# Designing a minibinder against an Amycolatopsis ester cyclase

Target ester cyclase: MVCKSRATARMCQVNGDPASWSRRTARGTLGRMTPDEIRVRARRITEEVLNQGDLAALGELVEHGADELAGFVTTLRRAFPDLRAHTEQQIVEGDTLVQRLTVTGTHDGAPFAGLPANGATLRVDLIACYRVGASGRFTSRWTLWDEHAVRTQLRAGPRGSRTSARLRPDSRPRGTPTP

Starting minibinder: MSSLDEEIASFRAFLYFLSDESSEGAARIREFFDSVERGEERPGKALRDELARAGYPRYSAVLSDFLEFYERVRQ

A model of the two together, with the target as the first chain:
Amino acid sequence: MVCKSRATARMCQVNGDPASWSRRTARGTLGRMTPDEIRVRARRITEEVLNQGDLAALGELVEHGADELAGFVTTLRRAFPDLRAHTEQQIVEGDTLVQRLTVTGTHDGAPFAGLPANGATLRVDLIACYRVGASGRFTSRWTLWDEHAVRTQLRAGPRGSRTSARLRPDSRPRGTPTP
Amino acid sequence: MSSLDEEIASFRAFLYFLSDESSEGAARIREFFDSVERGEERPGKALRDELARAGYPRYSAVLSDFLEFYERVRQ
Repeated sequence: MVCKSRATARMCQVNGDPASWSRRTARGTLGRMTPDEIRVRARRITEEVLNQGDLAALGELVEHGADELAGFVTTLRRAFPDLRAHTEQQIVEGDTLVQRLTVTGTHDGAPFAGLPANGATLRVDLIACYRVGASGRFTSRWTLWDEHAVRTQLRAGPRGSRTSARLRPDSRPRGTPTP
Repeated sequence: MSSLDEEIASFRAFLYFLSDESSEGAARIREFFDSVERGEERPGKALRDELARAGYPRYSAVLSDFLEFYERVRQ
């Protein structure tokens, strides 16, 4: 039969075609999560893992690399003990989620990316794109944060110093040593 | 854990939030950090320039920051 029946079924209209009915069956037949279920699982990463440090939740949420991701989160939370990610927006289409987050924290823990902890305030945007697999766990990820803003904010230090005019240069020799 | 290993972990964490790890650029910079952790020779400046030319300027910037840090630590 022509594909016209399938196109009509995409519009959620029922035309009495048995094949059309079977494609609408319960989730167990197709195994797809709803958009709201996907949003809930993504918020669990943000709230439980990033904001609360509950690394055990990762095994339920991520298909691969849970131990490696736990290491990254641990490293980040050691540098920024008050780290918090705020969900600004979530968009779901099919098995793809895109979300905007705002990440905040104070750099007063461990050194980070070559910078000593100096009390700098971090507030940056992060975009995360996820795919959801058949298991209901996230399978692939693309993320982007404003890394220039991260560098600039962390290098600037706490905003209590307006000028930094009294910073002393490093006492290292001015010579040109060979690398 | 040495101070170098801890800082490499922080650079890897910084990099994690720049793209998914399946990209060619991420694989190349990851291999570089692996080699540094093994104590191998590090052609880091060449890789930095190659990443910029190959369309990975953000990975190139992270590597540039690492190389600046690494130069300070070696002195």

The binder's first helix and the following loop lie against target F72 and T75, the strand from R141 to W145, and the loop around F112 to G114. Its fourth helix reaches target G114, E147 and R151.

All structures and binding effects here are computed, and however believable, they are not measurements. Each mutant is made from, and compared with, the baseline, meaning the best design so far. Every change is in the binder.

## The first helix and its loop

What do A9F and S19D do together? A9 grazes target T75, and S19 makes a backbone hydrogen bond with target T143.

Result: Predicted binding is greatly reduced. The mutant cannot be placed reliably on the target, so contacts reveal neither the cause nor the change responsible.

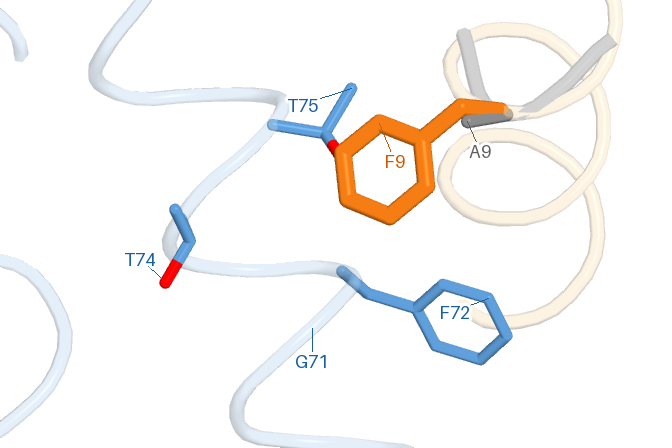
A9F overlaid on the earlier pose near F72 and T75, with the old side chain gray, the new one orange and target residues blue. Each close-up shows one of several predicted models, with close polar atoms joined by dashes; a bond that most other predictions lack is treated as absent in the text.

How does F14T with L18H compare? F14 rests against target F112, A113, W145, E147 and V150, and L18 against target W145 and E147.

Result: This mutant is inferior by the score. T14 touches only target F112, H18 hydrogen-bonds to target E147, and the loop loses backbone bonds to target T143 and W145. Giving up hydrophobic surface probably loosens this region, though either change could be the cause.

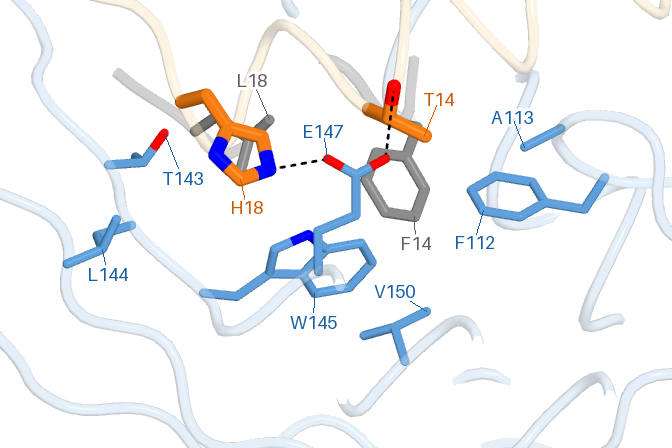
F14T and L18H beside target F112, W145, E147 and V150.

What happens with F14L, which puts leucine in place of that same ring?

Result: Predicted binding is improved, and F14L enters the baseline. L14 meets target F112, E147, V150 and R151, while its backbone hydrogen-bonds to target W145. Leucine is still hydrophobic, and its smaller shape may let the helix settle against the strand.

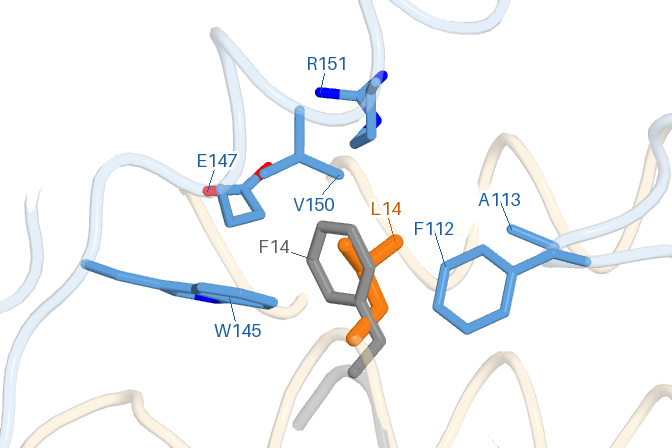
F14L among target F112, W145, E147, V150 and R151.

What follows from E7N with S19P? E7 hydrogen-bonds to the backbone of target G114. S19 now touches target W142, besides bonding to T143.

Result: Predicted affinity is higher, and both changes join the baseline. N7 keeps the bond to target G114. P19 gives up the backbone bond but lies against target W142 and L144. Proline may stiffen the loop while covering nonpolar surface, but the credit cannot be divided between the changes.

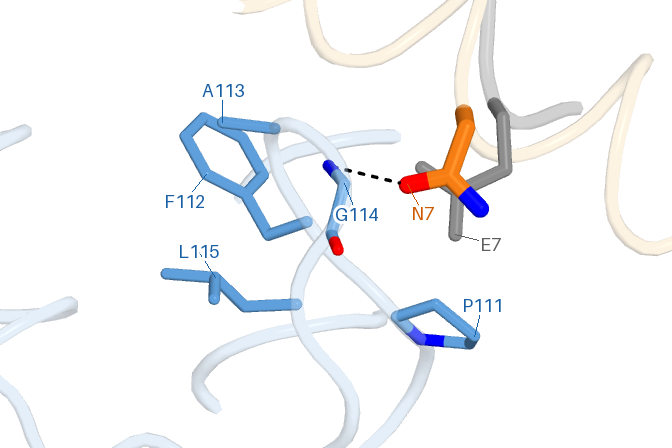
E7N beside the target loop from P111 to L115.

## Along the target strand

How does Y16S with V62L fare? Y16 contacts target E68, L69, F72 and R141, with a backbone bond to R141. V62 only brushes target E147 and R151.

Result: The mutant is predicted to bind much worse. S16 reaches only target E68, L62 finds no lasting partner, and binder L14 loses target W145, V150 and R151. Either the missing ring or the larger side chain at 62 could unsettle the helix.

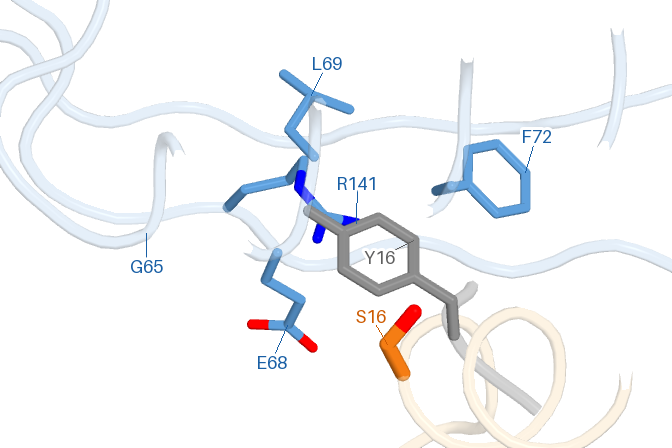
Y16S near target E68, L69, F72 and R141.

What is the effect of P19S with D34E? P19 sits on target W142 and L144, while D34, in the second helix, has no stable target contact.

Result: Predicted affinity is far lower, and no dependable pose emerges. Losing proline's rigidity may contribute, but earlier designs dock with S19, so the collapse remains unexplained.

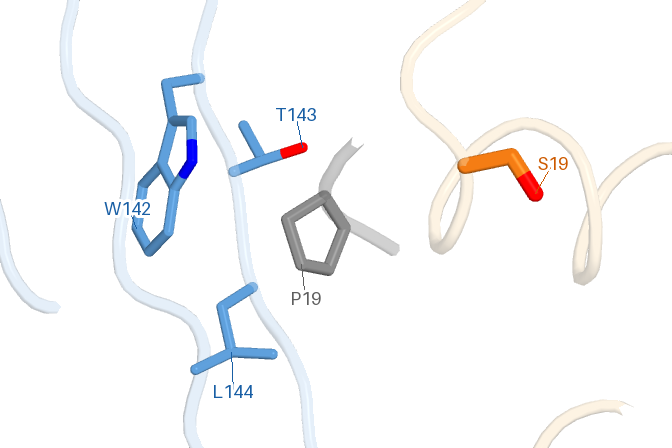
P19S overlaid on the earlier pose beside target W142, T143 and L144.

What if Y16S is paired with F17M? Y16 covers the target patch around L69. F17 nestles against target F72, L126, T143 and W145, and its backbone bonds to T143, L144 and W145.

Result: Predicted binding is essentially unchanged, so the baseline stays. S16 again touches only target E68, but M17 keeps phenylalanine's side-chain partners and the backbone bonds to target L144 and W145. The tyrosine is thus dispensable alongside M17, which casts suspicion on V62L in the earlier pair without proving the case.

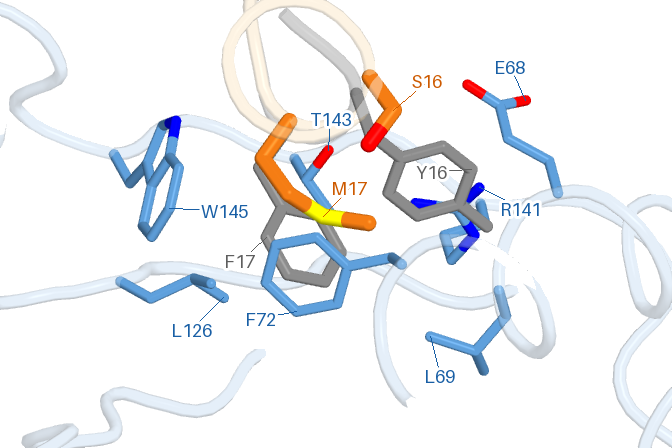
Y16S and F17M with target E68, F72, L126 and W145.

## The G114 loop and the W145 surface

What do F11Y and R48L bring? F11 lies on target A113 and G114. R48, in the third helix, makes no persistent target contact.

Result: This pair is far inferior by the score. Y11 touches target A113 and hydrogen-bonds to its backbone but leaves G114, and L48 stays clear of the target. Binder L14 and F17 lose backbone bonds to target W145 and L144, respectively. The hydroxyl may pull the helix out of position, although R48L could also matter.

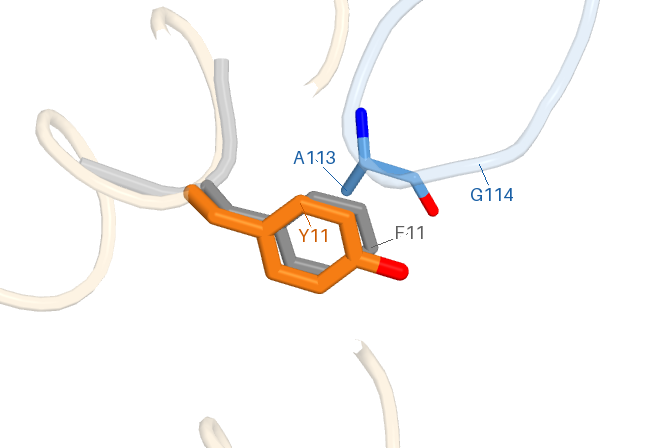
F11Y beside target A113 and G114.

How does F17M behave alone, replacing the ring that meets target F72, L126, T143 and W145?

Result: Predicted affinity is about the same, and the baseline keeps F17. M17 reaches the same side chains and retains backbone bonds to target T143 and L144, though not W145. A long, flexible hydrophobic chain seems able to fill this space as well as a ring.

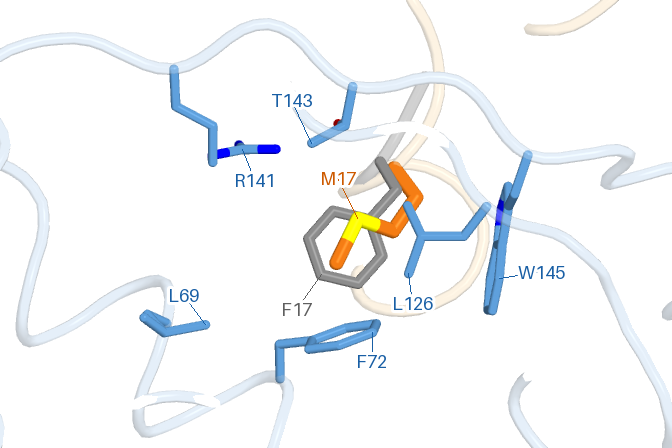
F17M among target F72, L126, T143 and W145.

## The fourth helix

What comes of R58D with F69P? Binder R58 leans on target E147, and binder F69 on target G114.

Result: Predicted binding is sharply reduced. The binder docks differently, with D58 forming a salt bridge to target R39 and touching Q90 to V92, while P69 has no steady partner. An acid near target E147 may be repelled, and proline tends to break helices, so either could spoil the original fit.

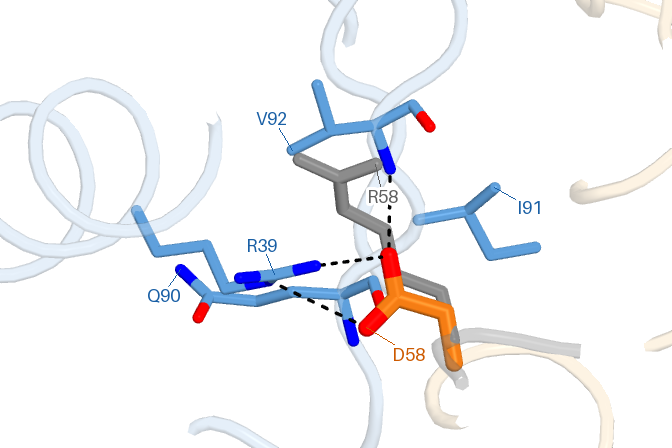
R58D near target R39, Q90, I91 and V92, with the old binder overlaid on the new pose.

## Around target F72 and A113

How does Y16N with F17L compare? Y16 spans target E68, L69, F72 and R141, and F17 fills the space by target L126 and W145.

Result: It is predicted to bind far worse. N16 makes only glancing contacts. L17 keeps target F72 and W145 but loses L126 and the backbone bonds to L144 and W145, and binder L14 loses contacts too. Leucine may lack methionine's reach, though Y16N could share the blame.

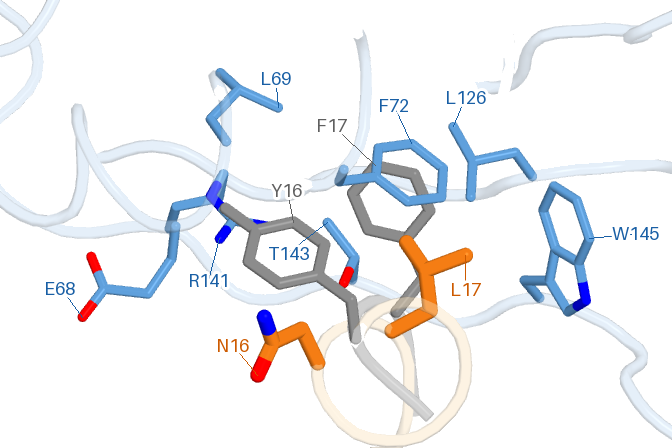
Y16N and F17L near target L69, F72, L126 and W145.

What does F11Y do by itself, where phenylalanine covers target A113 and G114?

Result: Predicted affinity is much lower. Y11 again bonds to the backbone of target A113 and leaves G114, while binder F17 loses backbone bonds to target T143 and L144. The hydroxyl is enough to cause a large predicted loss without R48L, perhaps because satisfying it disturbs the strand pairing.

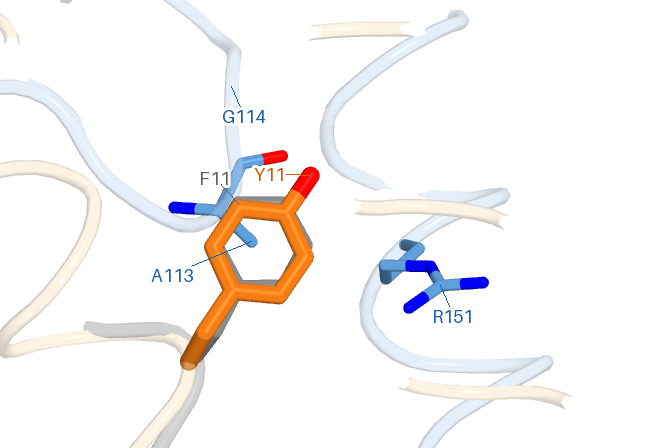
F11Y with target A113, G114 and R151.

What about F11M with A13Y? F11 rests on target A113 and G114, and the small A13 faces target F72 and T75.

Result: By the score, the mutant is greatly inferior. M11 keeps the same partners and Y13 adds target G71, but the binder shifts, and L14 loses target W145 and V150. Tyrosine may be too bulky against the target helix, though its effect is not isolated.

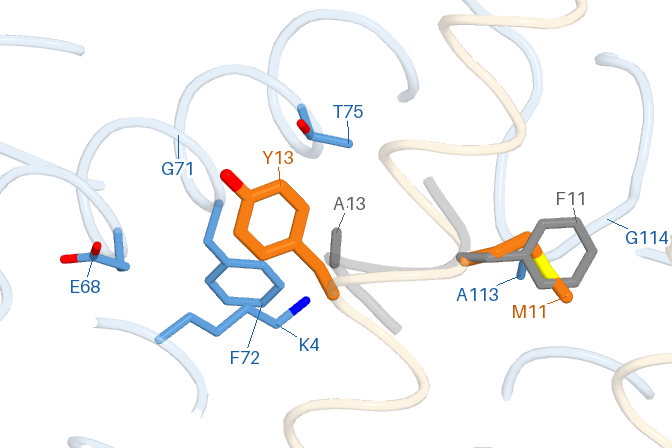
F11M and A13Y near target G71, F72, T75, A113 and G114.

What happens when F17A trims the side chain touching target F72, L126, T143 and W145 to a methyl group?

Result: Predicted binding is heavily reduced. A17 holds no stable contact, the binder moves, and L14 loses target W145, V150 and R151. A large side chain here apparently anchors the loop so that its backbone can pair with the strand.

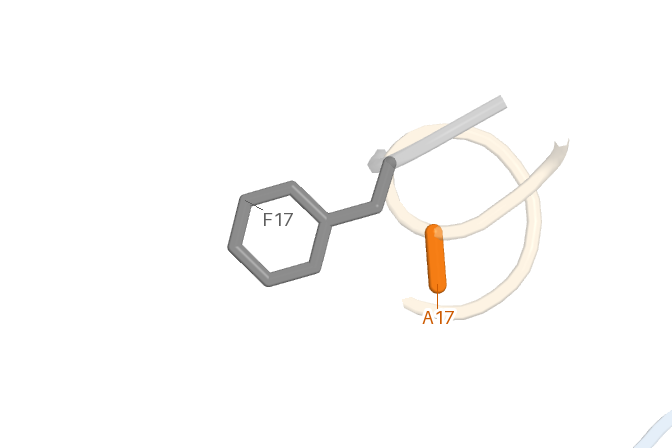
F17A, with the old binder overlaid on the new pose and no target residue close enough to draw.

How do N7R and L18Q fare together? N7 bonds to the backbone of target G114, and L18 touches target E147.

Result: This mutant is predicted to bind much worse. R7 trades its bond for contact with target P111, Q18 hydrogen-bonds to target E147, and binder F17 loses backbone bonds to target T143 and L144. Arginine may be too long for its site, or a polar residue at 18 may misalign the loop.

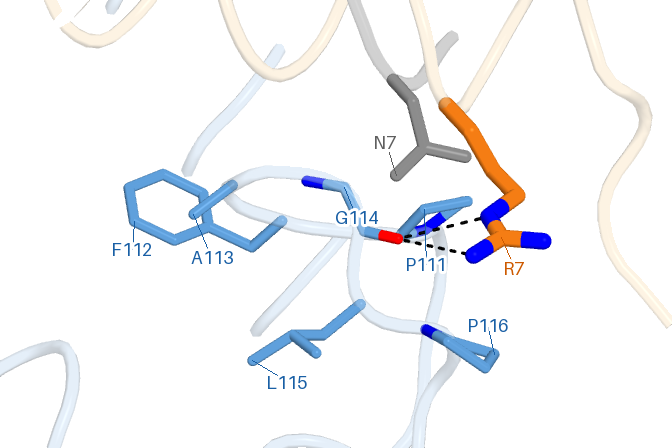
N7R beside the target loop from P111 to P116.

## What the target asks of a binder

The best design carries E7N, F14L and S19P. It is predicted to bind far better than the start, and its interface is modelled with confidence.

Final sequence: MSSLDENIASFRALLYFLPDESSEGAARIREFFDSVERGEERPGKALRDELARAGYPRYSAVLSDFLEFYERVRQ

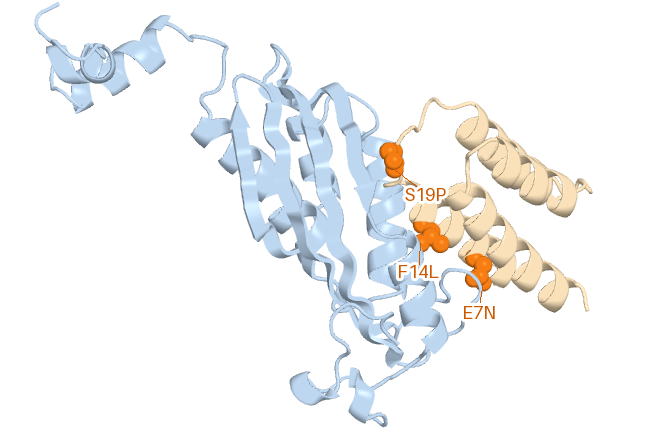
The final complex, with the target pale blue, the binder pale orange and the changed side chains as orange spheres.

The predictions favor a long hydrophobic side chain at binder position 17, phenylalanine or methionine, reaching target F72, L126 and W145 while the backbone pairs with the strand. They prefer leucine to phenylalanine at 14, and phenylalanine to tyrosine at 11, against target A113 and G114. N7, bonding to target G114, and P19, covering target W142 and L144, are favored as a pair. Binder Y16 makes broad contacts but can give way to serine alongside M17. In the fourth helix, binder R58 meets target E147, while binder D65 and E68 complement target R151 and R155, although the roles of those acids are untested.

The clearest things to avoid are alanine at 17 and tyrosine at 11. Paired changes also caution against bulk at 9 or 13, polar residues at 14 or 18, arginine at 7, and an acid at 58 with proline at 69. Throughout, a new side-chain hydrogen bond appears to be a poor trade for lost backbone bonds to the target strand.